Scientist: The target is gluconokinase from Pseudomonadota: MAAPFWLVMGVSGSGKSTVARALAEHLGGAFIEGDDYHPRRNIELMSQGKALADADRWPWLAAVAEAATRVDTRPVVIACSALKRGYRDLLRERLPGLRVLFLQAGPDLLHARLDARRDHFMKAGLLRSQFADLEPPVGEAGVDVLDVSRPLPAVVEAALRIAG

The starting nanobody, numbered sequentially along its chain, is: QVQLVESGGGLVQAGGSLRLSCAASERTFIFLVEGWFRQAPGKEREFVAAINKPGDKTDYADSVKGRFTISRDNNKNTISLQMNSLKPEDTAVYYCAATRSLTDYYDPGRYSHWGQGTQVTVSS

Predicted starting complex, target first:
């Protein structure tokens, strides 16, 4: 049975949205950008440069899950950082059969990649704090890991092979 | 629903200037980045410029650096694109767009809201 839901997760700059869009297109499914579902409070905090706490993320993650269940097309492929196990567990509870693609890379590679893409809007230390928050999903059920040290087109090709 | 509406397009001679404006129907605090994209006939939509919500950080495509300036007026809930030293290759439909993400703002796929576009034609 083909998976009804996919989560493409990782830190900023890992290629989540690109991989998720490509996967959705390949599978004839729908793409959801998790950042689109932040409530106004979260957008306001982030616009002020403030970090989000777990309490700020639960309503957001619930909204992402709700949006995914309302889509009629399957699979639904979600791009979302989902850095902590508790966040992924909320998504799994709400989205039965969820498969996870973890886009794994070291911080030096991602810093270099973000600099090359001229991603000037990232705050100093944002990537470090994301790695500090990251609870790698290795060993969790339904998880595939992709090494993003390869060029993004090759990462996309690998994701498509995993999905079949 | 937030609607984005562009204005200021038109016909101009090479070397000339135009100023595009983009107005949002509601408060813009629900987006983190706003930007301009353009699309010439037969080509993909390409990044032109982006500005963050506070207005203190900007970025530009290499092809327009030094010629185009994006700015924000939060009192009027608008962003603008001042286009100087225009070239025939700048001819395109220009779109404003908004996203709730701080990363990959050069990628049109990150943007959830788009204007309908305004035509800019630069004659040689």
């Amino acid at each position: 049975m083909a998976a009804p839901f996919w989560l493409v997760m990782g830190v900023s700059g890992s290629g989540k949205s690109t991989v998720a869009r490509a996967l959705a297109e390949h599978l004839g499914g729908a793409f959801i950008e998790g950042d689109d579902y932040h409530p106004r409070r979260n957008i306001e905090l982030m616009s002020q440069g403030k970090a989000l706490a777990d309490a700020d993320r639960w309503p957001w993650l619930a909204a992402v899950a709700e949006a995914a269940t309302r889509v009629d097309t399957r699979p639904v492929v979600i791009a979302c950082s989902a850095l902590k196990r508790g966040y992924r567990d909320l998504l799994r509870e709400r989205l039965p059969g969820l498969r996870v693609l973890f886009l794994q890379a070291g911080p030096d590679l991602l810093h270099a990649r973000l600099d090359a893409r001229r991603d000037h809007f990232m705050k100093a230390g944002l990537l470090r704090s994301q790695f500090a928050d990251l609870e790698p999903p290795v060993g969790e059920a339904g998880v595939d890991v992709l090494d993003v040290s390869r060029p993004l087109p090759a990462v996309v090709e690998a994701a498509l092979r995993i999905a079949g | 629903q937030v609607q984005l509406v562009e204005s200021g397009g038109g016909l101009v001679q090479a070397g000339g200037s135009l100023r595009l404006s983009c107005a949002a129907s509601e408060r813009t605090f629900i987006f983190l980045v706003e930007g301009w994209f353009r699309q010439a006939p037969g080509k993909e939509r390409e990044f032109v410029a982006a500005i963050n919500k506070p207005g203190d950080k900007t970025d530009y495509a290499d092809s327009v650096k030094g010629r185009f300036t994006i700015s924000r007026d939060n009192n009027k809930n608008t962003i603008s694109l001042q286009m100087n030293s225009l070239k025939p290759e700048d001819t395109a439909v220009y779109y404003c767009a908004a996203t709730r993400s701080l990363t990959d703002y050069y990628d049109p796929g990150r943007y959830s809201h788009w204007g309908q576009g305004t035509q800019v034609t630069v004659s040689s």

Colleague: All structures and binding outcomes here are predicted, and none is measured.

Scientist: The first design combines K57S, T103I and G109F. Binder K57 rests on target F121, T103 on target S12 and M122, and G109 grazes target R21. Do the changes make binding less effective?

Colleague: No, it is predicted to be more effective, and this becomes the parent. S57 keeps its contact, I103 meets target H120, and F109 lies against target R21. Added nonpolar surface may help, though no single change can be credited.

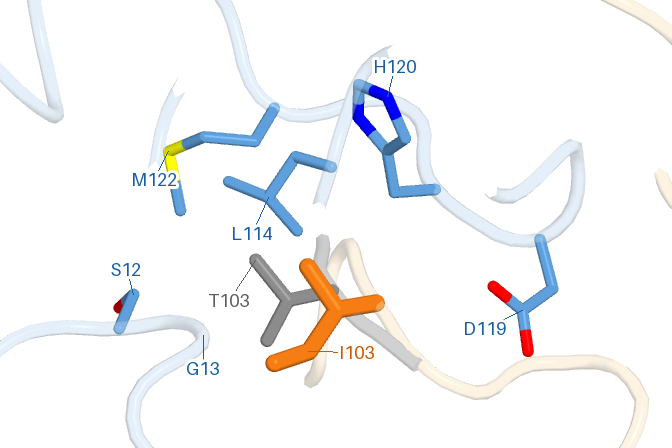
T103I near target S12, H120 and M122, with the old side chain gray, the new orange and target residues blue. Dashes in these pictures mark polar contacts in a single prediction; a bond that most other predictions lack is treated as absent in the text.

Scientist: Binder F31 and T58 skim target I43 and F121, respectively, while F109 covers target R21. Does the F31L, T58E, F109L variant hold on more tightly?

Colleague: Seemingly not; its predicted grip loosens, so the parent stays. The new residues keep similar contacts, leaving the cause unclear, although binder R100 loses its hydrogen bonds to the target backbone.

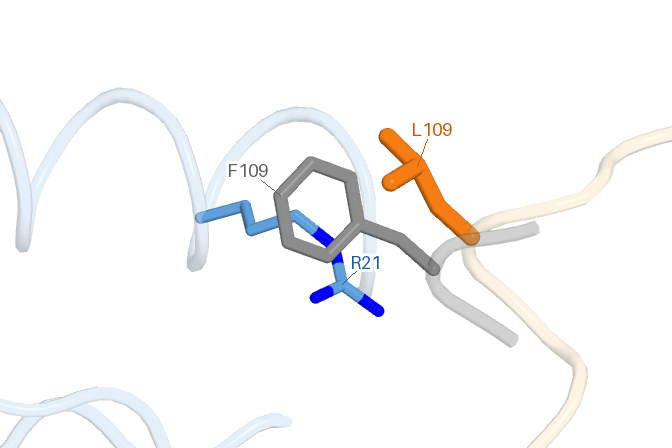
F109L beside target R21.

Scientist: Do T58S, I103F and F109G strengthen binding? The old residues touch target F121 (lightly), H120 and R21, respectively.

Colleague: No, predicted binding gets far weaker, and no reliable pose emerges. Phenylalanine might crowd position 103, and glycine removes the ring at 109, but neither explanation is established.

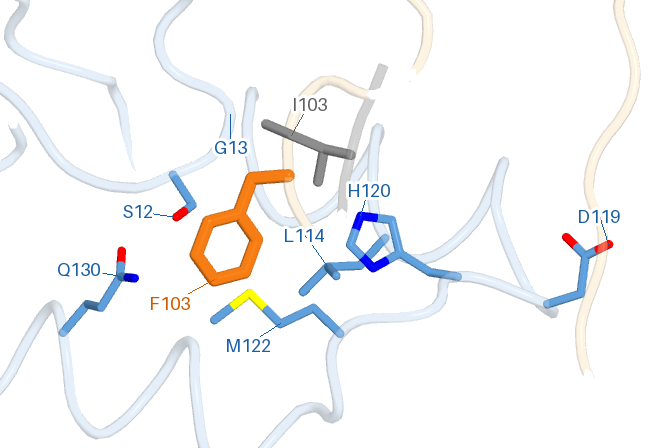
I103F near target L114, H120 and M122.

Scientist: Binder I30 touches target R40, I43 and E44. R100 hydrogen-bonds to the target backbone at D36 and H38, and D104 pairs with target R117 but sits near target D119. Is the I30V, R100K, D104G variant a stronger binder than the parent?

Colleague: Yes, stronger by prediction, and it becomes the parent. V30 keeps target R40 and I43, and K100 keeps both hydrogen bonds. G104 gives up the salt bridge but still bonds to target D119 through its backbone. Relieving repulsion between the aspartates may contribute.

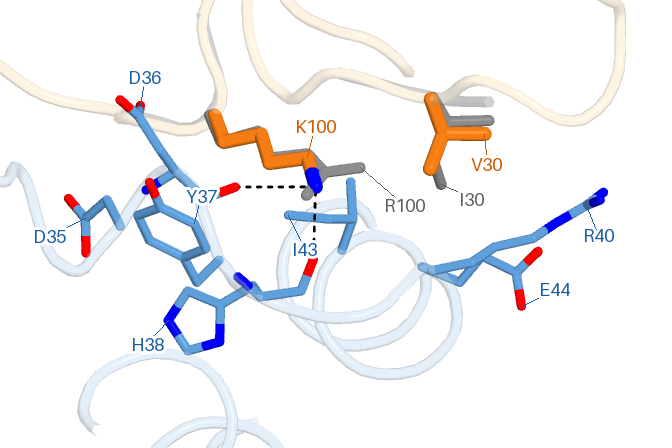
R100K and I30V near target D36, H38, R40 and I43.

Scientist: Binder L32 nestles against target I43, M46 and S47, while P54 and S112 brush target S47 and D36. Do L32F, P54V and S112I make the binder less effective?

Colleague: Yes, far less effective in the prediction. The binder cannot be placed with confidence, so contacts cannot explain the loss.

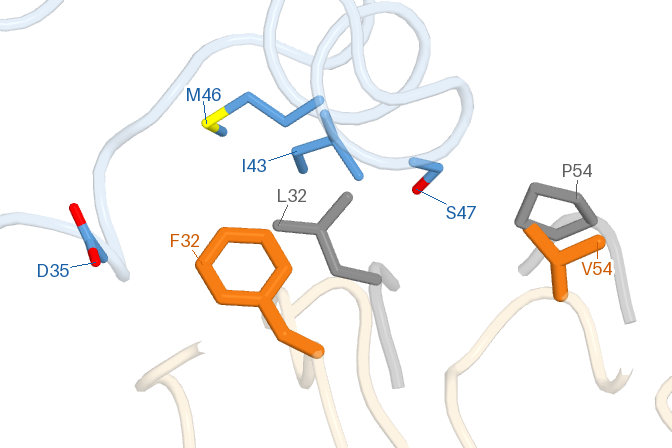
L32F and P54V near target I43, M46 and S47.

Scientist: Binder F29 has no steady partner, and Y106 hydrogen-bonds to target R117 and D119. Does the F29V, Y106R variant hold on more tightly?

Colleague: Seemingly yes, as modelled, and both changes carry forward. V29 grazes target R40, and R106 rests on target D119, although near the like charge of target R118. Binder L102 gains a backbone hydrogen bond with target F121, so the CDR3 loop may sit better.

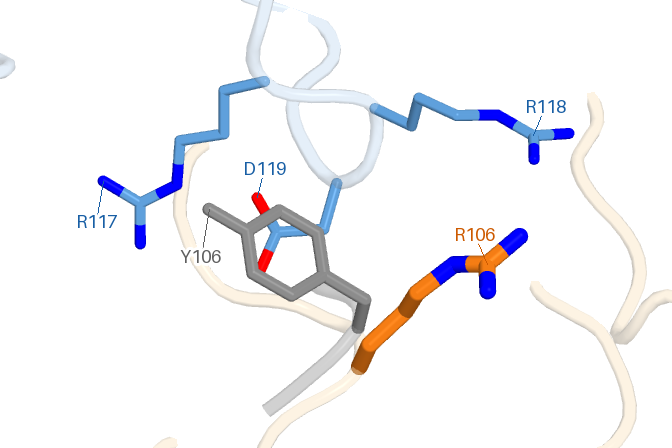
Y106R beside target R117, R118 and D119.

Scientist: Binder R27 bonds through its backbone to target R40, N52 touches target F121, and Y105 lies along target R118 to F121. Do R27V, N52D and Y105R strengthen binding?

Colleague: No, computed binding gets far weaker. Those contacts survive, and D52 even adds a salt bridge to target K123, so they don't explain the drop.

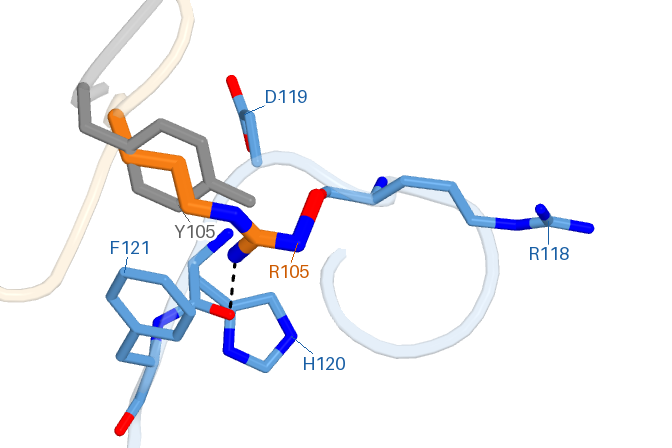
Y105R alongside target R118 to F121.

Scientist: Binder L32 contacts target I43, M46 and S47, while L102 and Y105 both touch target F121. Is the L32F, L102M, Y105V variant stronger than the parent?

Colleague: No, it is predicted to be weaker. M102 reaches target M46 and L126, but F32 retains only target S47, and V105 loses target R118 and H120. Both designs containing L32F fare worse, hinting that leucine fits this helix better, though neither isolates it.

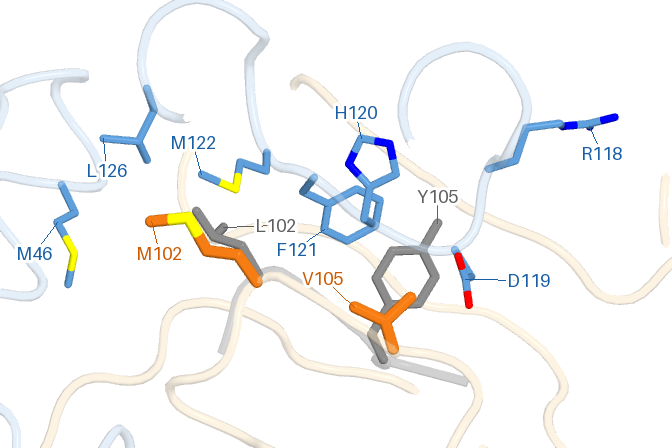
L102M and Y105V near target M46, H120, F121 and L126.

Scientist: Binder Y105 lines the target loop around D119, and R110 forms a salt bridge with target E33. Do Y105S and R110M render binding less effective?

Colleague: Yes, it is expected to be far less effective, with no dependable pose. Removing a broad aromatic surface and a charge pair together plausibly undermines two anchors.

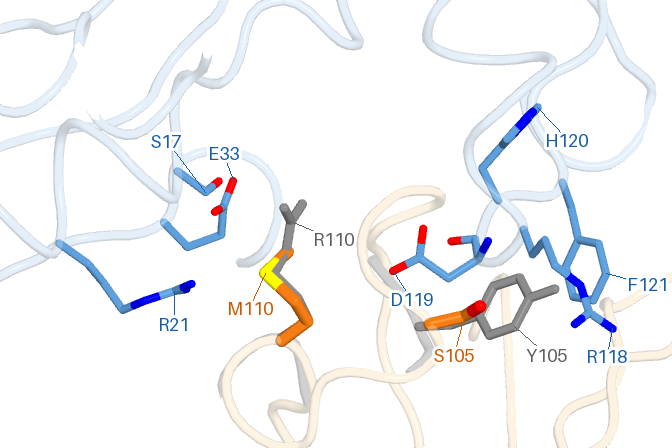
Y105S and R110M, laid onto the parent's pose, near target E33, D119 and F121.

Scientist: Binder K100 bonds to the target backbone at D36 and H38, S101 grazes target D35, and R110 pairs with target E33. Does the K100M, S101H, R110Q variant grip more tightly?

Colleague: Seemingly not; its modelled grip loosens greatly. H101 hydrogen-bonds to target E33, but M100 cannot donate lysine's hydrogen bonds, and Q110 loses the salt bridge. This acidic patch probably prefers positive partners.

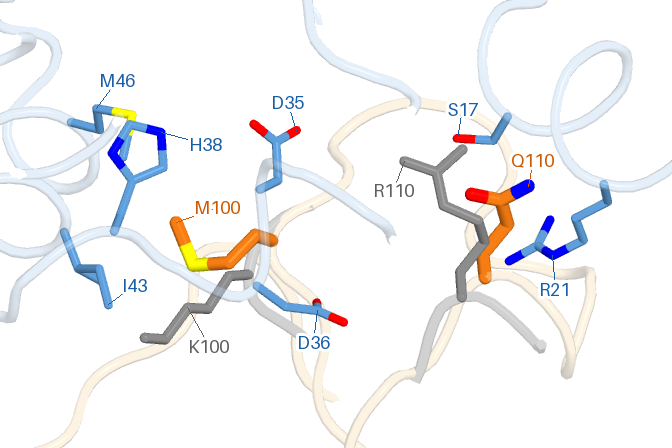
K100M and R110Q near target R21, D35, D36 and H38.

Scientist: Binder T28 and S112 lightly touch target R40 and D36, and L102 holds target F121 by side chain and backbone. Do T28G, L102A and S112W strengthen binding?

Colleague: No, predicted binding gets weaker. G28 bonds through its backbone to target R40, and W112 meets the target's F31, E33 and D36. A102, however, keeps only glancing contacts, a loss that may outweigh those gains.

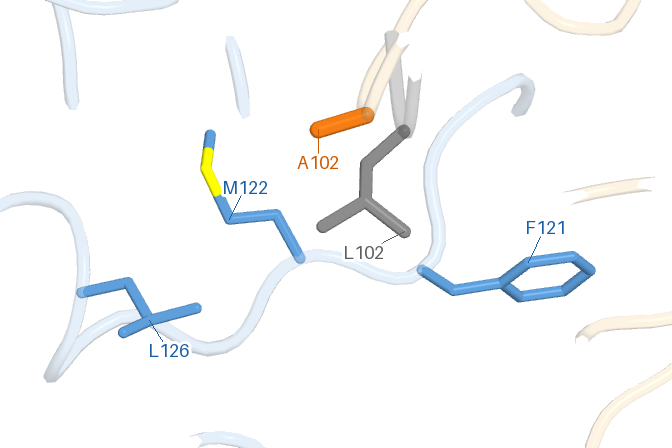
L102A near target F121, M122 and L126.

Scientist: Binder F31 skims target I43, F109 covers target R21, and R110 pairs with target E33. Is the F31I, F109G, R110Y variant a stronger binder?

Colleague: No, far weaker by prediction, and the pose shifts. I31 and G109 have no lasting contacts, and Y110 only brushes target R117. Losing two neighboring anchors may let the binder slip.

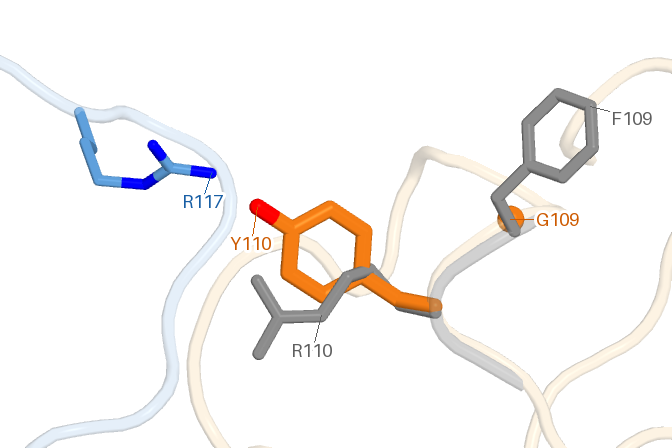
R110Y and F109G with target R117, the parent laid onto the new pose.

Scientist: Binder L32 sits on the target helix around M46, A50 on target F121, and K100 bonds to target D36 and H38. Do L32T, A50P and K100V make binding less effective?

Colleague: Yes, far less effective as computed. P50 keeps its contact, but T32 disengages, and V100 rests on target D35 without the hydrogen bonds. The shorter side chains probably cannot reach their former partners.

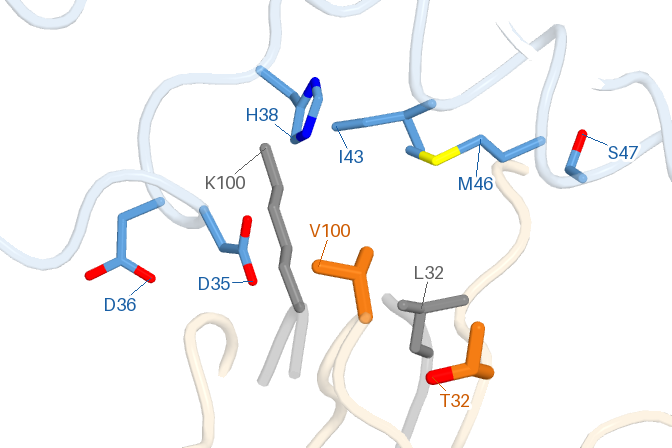
K100V and L32T near target D36, H38, I43 and M46.

Scientist: Binder V30 touches target R40 and I43, K53 pairs with target E44, and K100 supplies those bonds to the target backbone. Does the V30F, K53Y, K100L variant hold on more tightly?

Colleague: Seemingly not; its predicted grip is much looser, with no trustworthy pose. Every uncharged replacement at binder position 100 accompanies a large loss, which suggests that a charged donor matters, though other changes always come along.

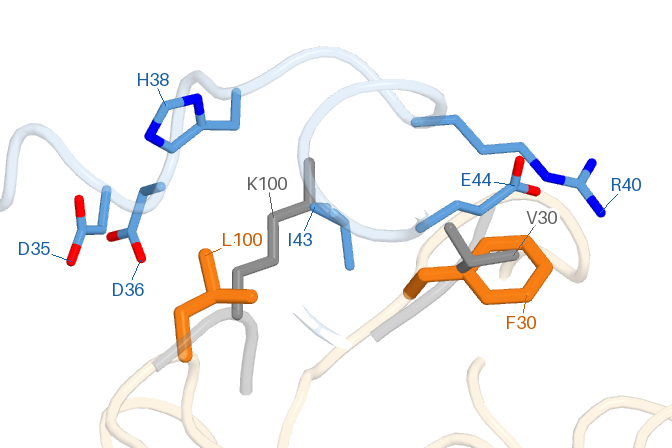
K100L and V30F near target D36, H38, R40 and I43.

Scientist: Binder V30 and K53 have those same partners, and I103 fits among target S12, R117, H120 and M122. Do V30W, K53N and I103H strengthen binding?

Colleague: No, modelled binding gets weaker. W30 loses target I43, N53 loses the salt bridge, and H103 retains only target H120. The rings may fit less snugly than branched side chains, and the lost charge may also count.

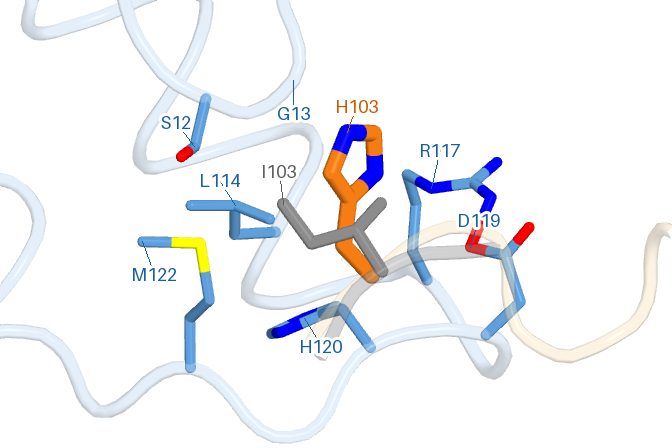
I103H near target S12, R117, H120 and M122.

Scientist: Which design is best overall?

Colleague: The one carrying F29V, I30V, K57S, R100K, T103I, D104G, Y106R and G109F. It is predicted to bind far better than the start, with moderate confidence in its interface: QVQLVESGGGLVQAGGSLRLSCAASERTVVFLVEGWFRQAPGKEREFVAAINKPGDSTDYADSVKGRFTISRDNNKNTISLQMNSLKPEDTAVYYCAATKSLIGYRDPFRYSHWGQGTQVTVSS

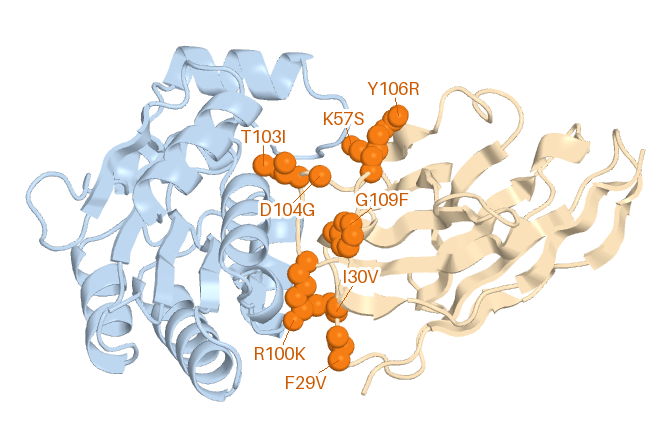
The final complex, with the target pale blue, the binder pale orange and side chains that differ from the start as orange spheres.

Scientist: What does this target want from a binder?

Colleague: The predictions favor a CDR3 that follows the target loop from R117 to M122, with backbone hydrogen bonds from binder L102, G104 and Y105, a branched nonpolar residue at 103, and tyrosine's ring at 105. Binder V33, A50, N52 and S57 surround target F121, while modest aliphatic residues at binder 30 and 32 suit the target helix around I43.

They also favor matched polar partners: binder K100 for the target backbone at D36 and H38, R110 for target E33, K53 for target E44, and D107 for target R21, which binder F109 also covers. They disfavor designs that remove the positive charge at binder 53, 100 or 110, put bulky rings at 30, 32 or 103, or shrink 102, 105 or 109. Because the changes come in groups, each preference remains an inference.